# Nanobody design against a Phenylobacterium DUF6894 family protein

The target is a DUF6894 family protein from Phenylobacterium sp., and the sequence used may be one domain of it.

Target sequence: MARYYFHAENGRRVVDEQGSDYENDAAARHAALRLLCEMLPMMEQHLWRGRPARVLVTNAAQEEVFVLTVEATASDI

Starting nanobody (VHH), numbered sequentially along the chain: QVQLQESGGGLVQAGGSLRLSCAASGSISSSDFTTWYRQAPGKQREWVATMWGDGDTDYASSVEGRFTLSRDNAKNTVYLQMNSLKPEDTAVYYCNLLNGPRGYWGQGTQVTVSS

This is the structural model for those sequences.
Amino acid sequence: MARYYFHAENGRRVVDEQGSDYENDAAARHAALRLLCEMLPMMEQHLWRGRPARVLVTNAAQEEVFVLTVEATASDI
Amino acid sequence: QVQLQESGGGLVQAGGSLRLSCAASGSISSSDFTTWYRQAPGKQREWVATMWGDGDTDYASSVEGRFTLSRDNAKNTVYLQMNSLKPEDTAVYYCNLLNGPRGYWGQGTQVTVSS
Repeated sequence: MARYYFHAENGRRVVDEQGSDYENDAAARHAALRLLCEMLPMMEQHLWRGRPARVLVTNAAQEEVFVLTVEATASDI
Repeated sequence: QVQLQESGGGLVQAGGSLRLSCAASGSISSSDFTTWYRQAPGKQREWVATMWGDGDTDYASSVEGRFTLSRDNAKNTVYLQMNSLKPEDTAVYYCNLLNGPRGYWGQGTQVTVSS
């Protein structure tokens, strides 16, 4: 078990101060993906204005473990 | 660990107003997202509005200008003021709180808008 911190970003950073325990990095990746999916409806307007939706995951030492990013790109507008 | 209780739903005529409340059993902080969703029978759940922990707000285009979020930190409660209601607003309204990867849901409150 390790403690992971899931920070949400969309031009603003929402810091996860509590953290959550997962068995390993793979379990943390699944949790981050679920969080990102939950966030996308509320971030729709920001995505189309060039503000990527990100979930930054850090460990107990405040080191980056991974980042998930969704970015909207329009062609020939 | 956190429990959410919605209230304020009911039956209202088109053009009327309702205020929904989402009361949390724990403190709402800058690390939390409080979101209203709604679901009409036979439809997918729809995002309505979000209050970010810093008090900033975002609204779905279908409700912007008619719905307003506010917060009472002393009561750990987020309010959704719904004005100029239309029959299309009829749904069960759910409050959701996100704290990191943890999501908490209320049981929902029914809003019915008659023509």

The site on the target combines a helical surface, carrying Leu35, Glu38, Met39, Met42 and His46, with strand residues such as Phe6 and Ala8. Beside them runs a largely polar loop that includes Arg12 and the stretch from Val14 to Gln18.

All structures and binding outcomes here are computed predictions, not measurements. Each round makes replacements in the baseline, the best binder so far, and they carry forward only if they improve on it.

Round 1. The replacements are p.Ser31Val and p.Phe33Leu in CDR1 and p.Gly100Thr in CDR3. Binder Phe33 rests against target Ala8, Val14 and Met39, while Ser31 grazes target Val14 and Val15, and Gly100 lies close to target Phe6, Asp16 and Leu35. Predicted affinity decreases, and the baseline stays. No reliable pose emerges, so lost aromatic packing cannot be told apart from crowding at the two small positions.

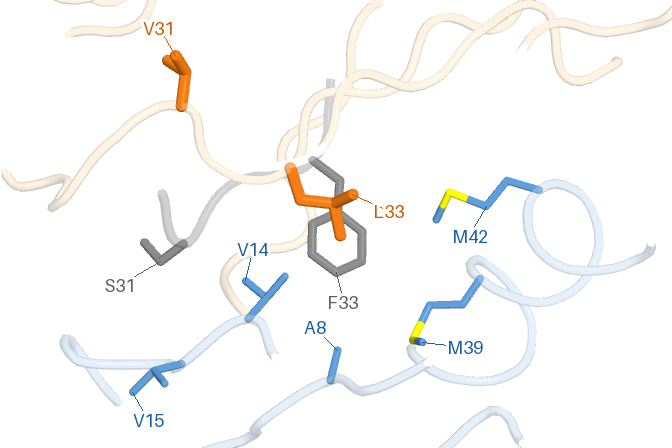
The replacements p.Phe33Leu and p.Ser31Val near target Ala8, Val14, Val15 and Met39, with old side chains gray, new ones orange and target residues blue. These views use one predicted model apiece and draw its polar contacts as dashes; a bond that most other predictions lack is treated as absent in the text.

Round 2. In CDR3, p.Arg102Tyr replaces an arginine that hydrogen-bonds to target Ser20. The variant is predicted to bind more weakly and is dropped. Its placement is uncertain, but a rigid ring may suit this spot less well than a flexible, positively charged chain.

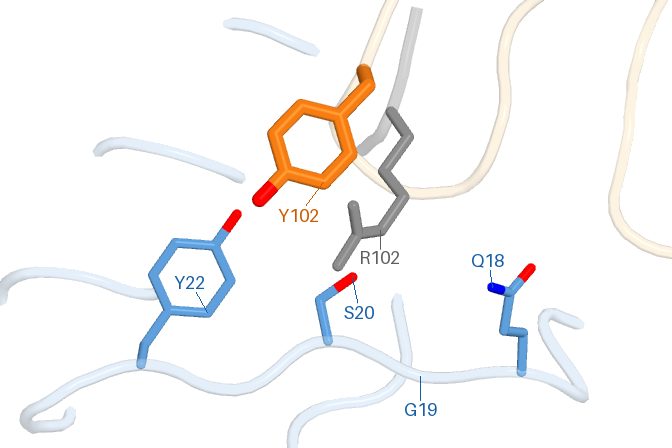
The p.Arg102Tyr replacement with target Gln18, Ser20 and Tyr22.

Round 3. This round combines p.Ser31Val, p.Asp58Tyr and p.Gly100Ser. Binder Asp58, in CDR2, lies against target His46 and hydrogen-bonds to it, whereas the other two residues make only glancing contact. The result is a predicted loss, and nothing is kept. Disturbing the histidine contact is one possible cause, though there is no dependable structure to check.

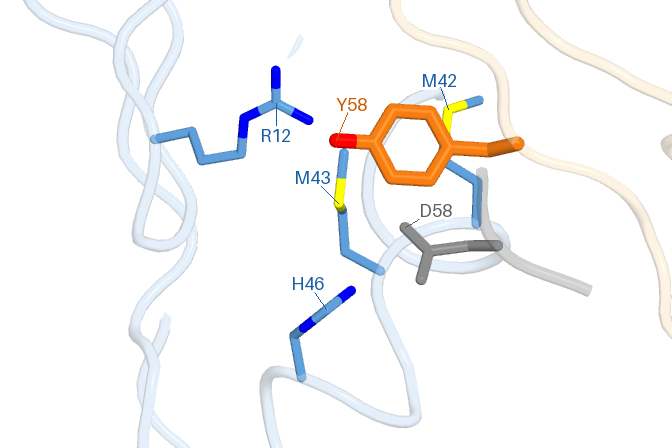
The p.Asp58Tyr replacement with target Arg12, Met42, Met43 and His46.

Round 4. CDR1 receives p.Asp32Leu and p.Phe33Asn, and CDR3 receives p.Asn96Ile. Of the old residues, only Phe33 has steady partners, in the target's hydrophobic patch around Ala8 and Met39. The calculation disfavors the set, leaving the baseline in place. The pose is unresolved, but a polar amide would plausibly be a poor match for that patch.

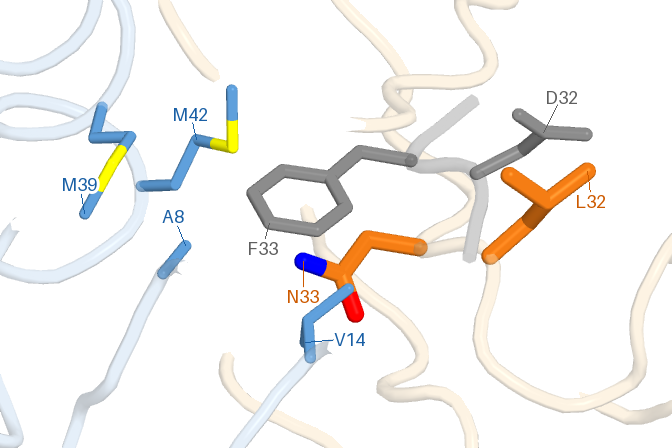
A view of p.Phe33Asn and p.Asp32Leu with target Ala8, Val14, Met39 and Met42.

Round 5. Here p.Thr35Leu, p.Tyr59Lys and p.Gly100Arg alter one residue in each CDR. Binder Thr35 brushes target Met42, the backbone of Tyr59 hydrogen-bonds to target Gln45, and Gly100 sits near target Phe6, Asp16 and Leu35. Predicted affinity decreases sharply, so all three are discarded. No convincing complex forms in the model. Arginine may be too large for the glycine's place, but the other replacements could also be responsible.

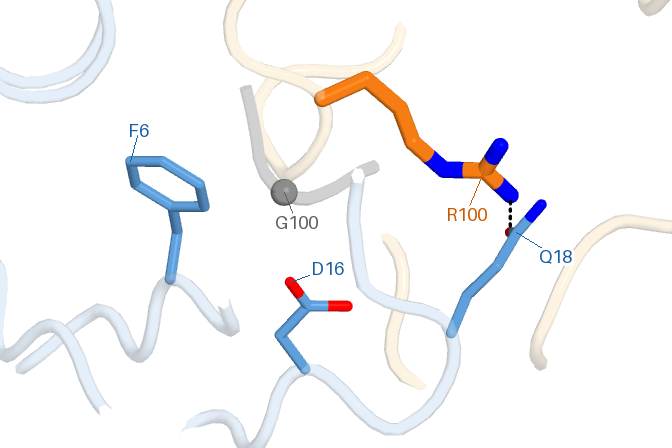
The p.Gly100Arg replacement with target Phe6, Asp16 and Gln18.

Round 6. The replacements are p.Ser31Asp, p.Thr50Val and p.Leu98Phe. Binder Ser31 skims the target loop, Thr50 in CDR2 leans on target Met42, and Leu98 in CDR3 just reaches target Leu35 and Glu38. Predicted binding is about the same, and the baseline stands. Val50 preserves the methionine contact and Phe98 meets target Glu38. Asp31 bonds to the backbone of target Glu17 but approaches the like charge of target Asp16. That repulsion, with some packing lost by binder Phe33, may cancel the additions.

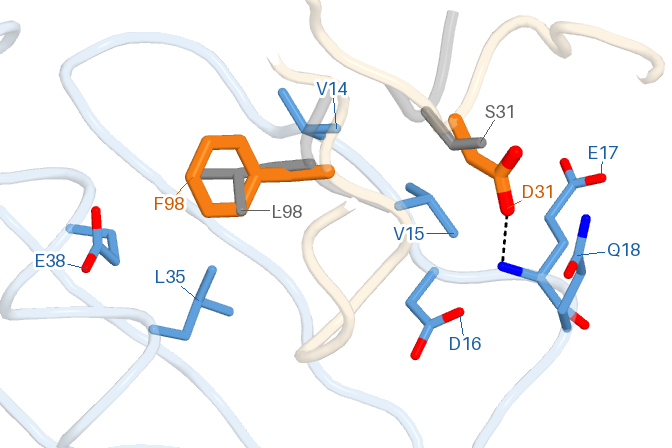
A view of p.Ser31Asp and p.Leu98Phe with target Asp16, Glu17, Leu35 and Glu38.

Round 7. In this variant, p.Asp56Arg in CDR2 joins p.Asn99Leu and p.Pro101Leu in CDR3. Binder Asp56 forms a salt bridge with target Arg12, Asn99 grazes target Gln18, and Pro101 sits against target Phe6 and Ser20. Weaker binding is predicted, and the set is left behind. With no trustworthy pose, the likely reasons come from chemistry alone: Arg56 would face another positive charge, and losing proline could loosen CDR3.

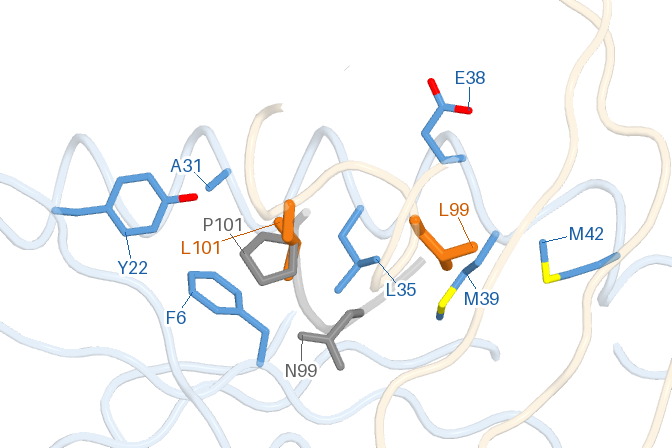
The replacements p.Pro101Leu and p.Asn99Leu with target Phe6, Tyr22, Leu35 and Glu38.

Round 8. Next come p.Ser30Ala, p.Thr50Ile and p.Asp58Thr. Binder Ser30, in CDR1, lightly touches target Val14, while Thr50 and Asp58 engage target Met42 and His46, respectively. The combination is disfavored by the calculation and is not adopted. Its contacts cannot be assigned. As in round 3, a loss accompanies the removal of Asp58, although neither round tests that position alone.

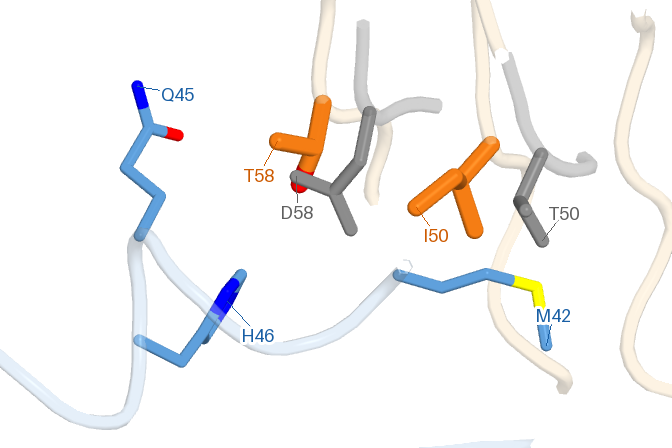
A view of p.Asp58Thr and p.Thr50Ile with target Met42, Gln45 and His46.

Round 9. Three CDR1 neighbors change together: p.Ser30Thr, p.Ser31Met and p.Asp32Arg. The two serines only skim the target loop around Val14, and Asp32 has no steady partner. Predicted affinity increases, making this the baseline. Met31 reaches across target Phe6, Val14, Val15, Asp16 and Leu35, and both Thr30 and binder Ser29 now hydrogen-bond to target Gln18. Arg32 finds no lasting contact. The long nonpolar side chain and new bonds plausibly outweigh what is lost, including the bond from binder Arg102 to target Ser20, but their contributions cannot be separated.

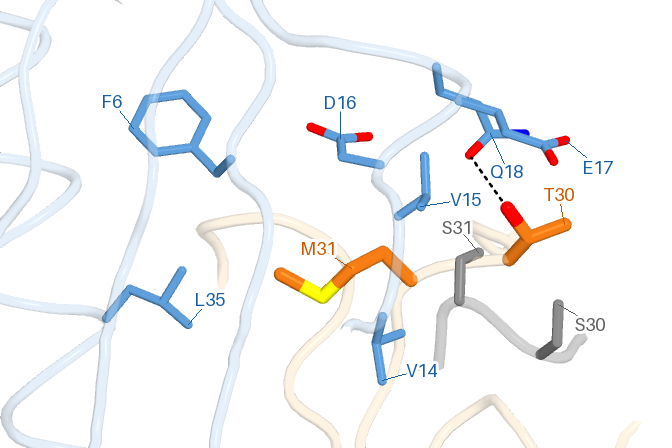
The replacements p.Ser31Met and p.Ser30Thr with target Phe6, Leu35 and Val14 through Gln18.

Round 10. This round makes p.Met31Val, p.Gly53Ser and p.Gly103Ser. Binder Met31 has the broad contacts just described, Gly53 in CDR2 brushes target Val14, and Gly103 in CDR3 brushes target Glu38. The prediction hardly moves, so the baseline is retained. Val31 loses steady contact and binder Thr30 releases target Gln18. However, Ser103 hydrogen-bonds to target Glu38, and binder Arg32 gains a salt bridge with target Asp16 and a bond to the backbone of target Val15. These alternative contacts appear to compensate.

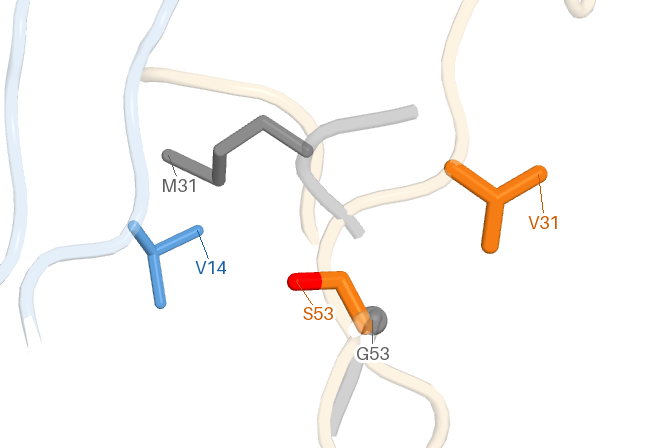
A view of p.Met31Val and p.Gly53Ser near target Val14, with the old binder laid onto the new pose.

Round 11. The single replacement p.Gly103Ala adds a methyl group where the binder scarcely reaches target Glu38. The variant is predicted to bind more tightly and becomes the baseline. Ala103 now rests against that glutamate, with no other contact changes evident. The methyl probably fills a small gap, and it may also restrain the CDR3 backbone.

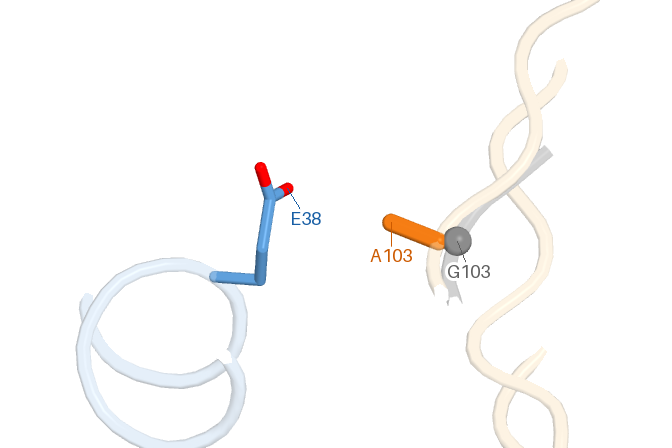
The p.Gly103Ala replacement beside target Glu38.

Round 12. With p.Phe33Trp, a larger ring replaces one that currently contacts target Ala8, Val14 and Met42. A large predicted loss follows, and phenylalanine stays. Trp33 itself meets target Ala8, Val14, Leu35 and Met39, but binder Ser29 loses its bond to target Gln18, and Thr30 loses its bonds to the target backbone at Val15 and Glu17. The extra bulk seems to shift CDR1, buying local packing at the expense of nearby hydrogen bonds.

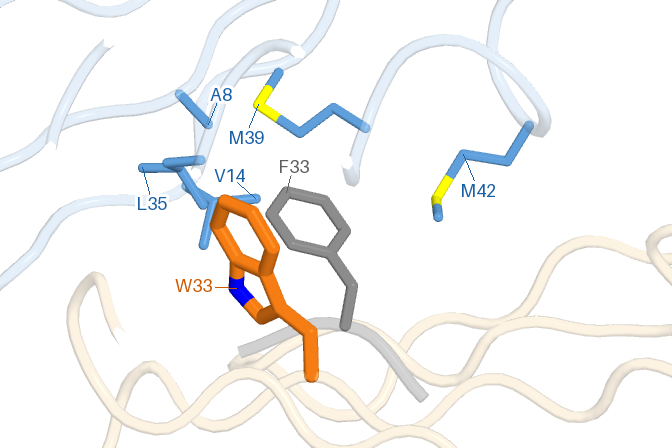
The p.Phe33Trp replacement among target Ala8, Val14, Leu35, Met39 and Met42.

Round 13. The replacements are p.Thr30Ile, p.Arg32Lys and p.Gly100Tyr. Binder Thr30 hydrogen-bonds to target Val15, Glu17 and Gln18, while Arg32 and Gly100 only graze target Val14 and Leu35, respectively. The calculation strongly disfavors this set, and it is dropped. No pose is reliable, but isoleucine lacks threonine's bonding hydroxyl, and tyrosine needs far more room than glycine.

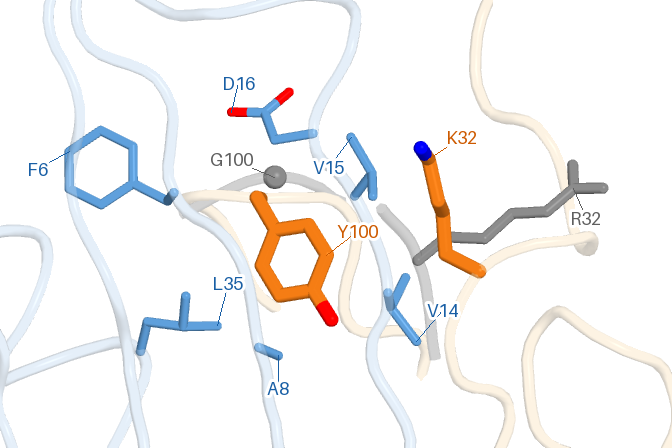
A view of p.Gly100Tyr and p.Arg32Lys with target Phe6, Val14, Asp16 and Leu35.

Round 14. The replacement p.Arg102Lys changes a CDR3 residue that no longer has a steady target partner. Predicted affinity is essentially unchanged, and the baseline keeps arginine. Lysine makes no lasting contact either, consistent with a peripheral position that accepts either flexible, positive side chain.

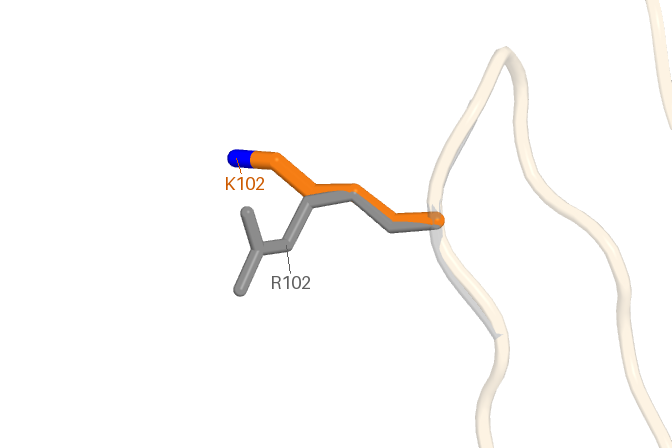
The p.Arg102Lys replacement, with no target residue close enough to draw.

Round 15. This variant carries p.Thr30Ser, p.Met31Val and p.Asp58Tyr. Binder Thr30 and Met31 grip the target loop, and Asp58 bonds to target His46. It is predicted to bind far more weakly and goes no further. Ser30 only just reaches target Gln18, Val31 has no steady contact, and Tyr58 lies against target His46 without the hydrogen bond. Valine was tolerated in round 10, but the compensating contacts seen there do not appear, and two parts of the interface seem to weaken at once.

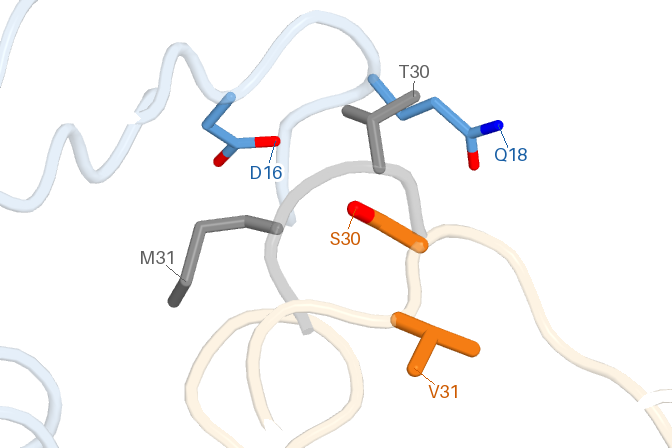
The replacements p.Thr30Ser and p.Met31Val near target Asp16 and Gln18, with the old binder overlaid on the new pose.

Round 16. CDR2 takes p.Asp54Pro and p.Asp58Gly, and CDR3 takes p.Pro101Leu. Binder Asp54 forms a salt bridge with target Arg12, Asp58 bonds to target His46, and Pro101 nestles against target Phe6, Ser20 and Tyr22. The predicted loss is large, so the baseline holds. The model settles on no clear arrangement. Besides removing contacting side chains, each replacement adds or removes a proline or glycine, which could reshape both loops.

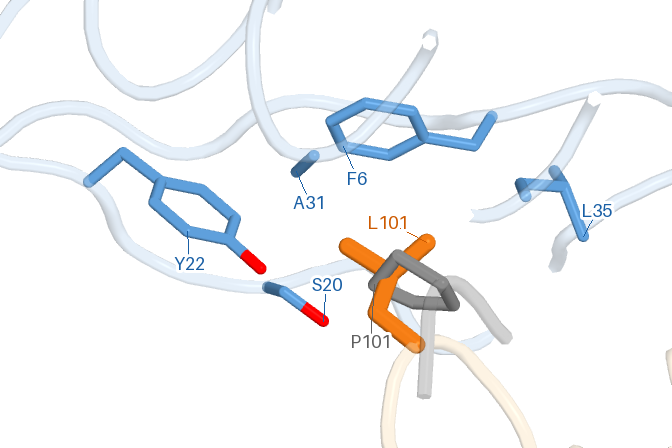
The p.Pro101Leu replacement with target Phe6, Ser20, Tyr22, Ala31 and Leu35.

Round 17. This round combines p.Phe33Leu, p.Gly55Asp and p.Arg102Lys. Binder Phe33 touches target Ala8, Val14 and Met42, while Gly55 in CDR2 and Arg102 lack steady partners. The result is a predicted gain, and all three enter the baseline. Leu33 and binder Trp52 settle against target Met39 and Met42, and binder Thr35 also meets the latter, although Asp54 loses its salt bridge to target Arg12. Asp55 has no steady contact, and Lys102 merely grazes target Tyr22. The smaller leucine may let the binder seat more closely on the helix. Lysine alone was neutral, but an indirect effect of Asp55 remains possible, and the loss in round 1 suggests that leucine's value depends on the surrounding sequence.

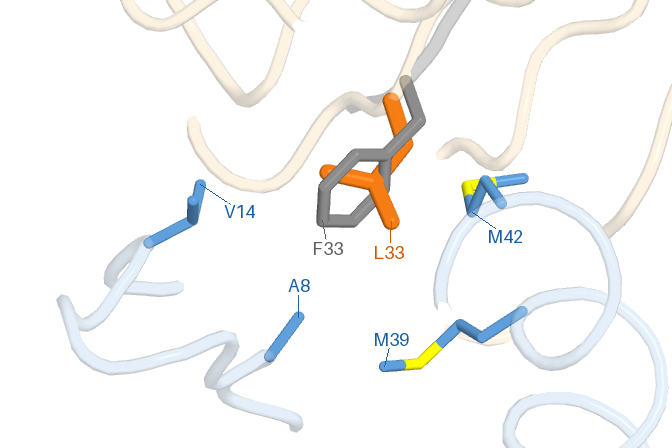
The p.Phe33Leu replacement among target Ala8, Val14, Met39 and Met42.

Round 18. In CDR1, p.Ser29Lys replaces a serine that hydrogen-bonds to target Asp16 and Gln18. Predicted affinity decreases steeply, and serine is retained. Lys29 only brushes target Glu17, and binder Thr30 loses its hold on target Val15 and Glu17. A new bond from binder Asn99 to target Gln18 does not make up the difference. Although the target loop is acidic, a short side chain that fits seems to matter more here than an opposite charge.

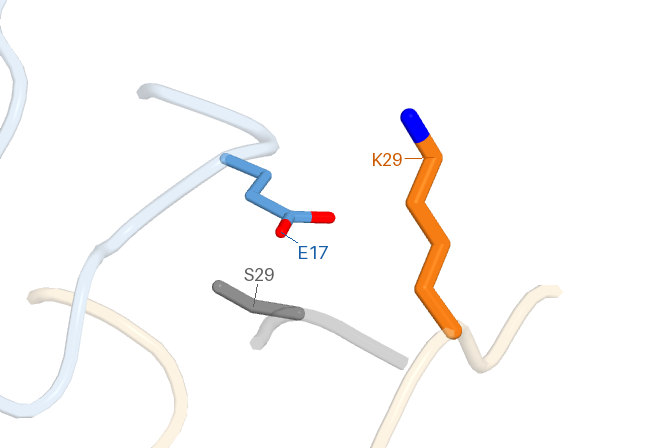
The p.Ser29Lys replacement near target Glu17, with the old binder laid onto the new pose.

The best design is the one from round 17, which is predicted to bind far more tightly than the starting nanobody. It carries p.Ser30Thr, p.Ser31Met, p.Asp32Arg, p.Phe33Leu, p.Gly55Asp, p.Arg102Lys and p.Gly103Ala, and its interface is modelled with confidence.

Final sequence: QVQLQESGGGLVQAGGSLRLSCAASGSISTMRLTTWYRQAPGKQREWVATMWGDDDTDYASSVEGRFTLSRDNAKNTVYLQMNSLKPEDTAVYYCNLLNGPKAYWGQGTQVTVSS

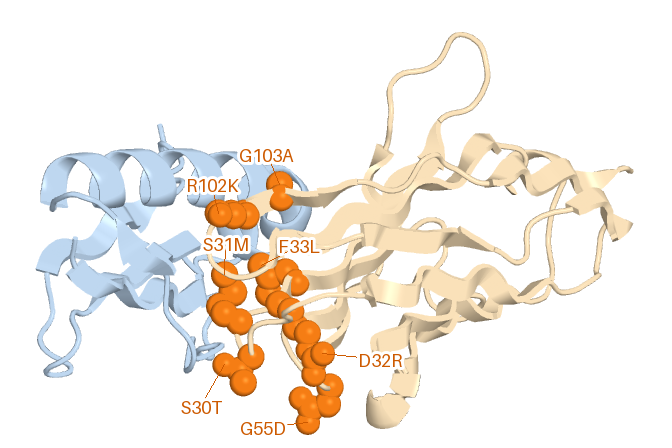
The whole final complex, with the target pale blue, the binder pale orange and side chains that differ from the start as orange spheres.

Along the target loop from Val14 to Gln18, the predictions favor small hydrogen-bonding residues, binder Ser29 and Thr30, followed by a long nonpolar one, Met31. Against the target's helical surface they favor closely fitted packing from binder Leu33, Thr35, Thr50, Trp52 and Leu98, supported by framework Tyr37 and Trp47. Binder Ala103 adds a small contact with target Glu38, the only gain traced to a single replacement. The favored design also keeps acidic Asp56 and Asp58 facing target Arg12 and His46, and compact Pro101 against target Phe6 and Tyr22.

The calculation argues directly against lysine at binder position 29, tryptophan at 33 and, in the starting design, tyrosine at 102. Every variant replacing binder Asp58, Gly100 or Pro101 is also disfavored, though always alongside other changes. Overall, the predictions favor added packing that leaves CDR1's hydrogen bonds to the target loop intact.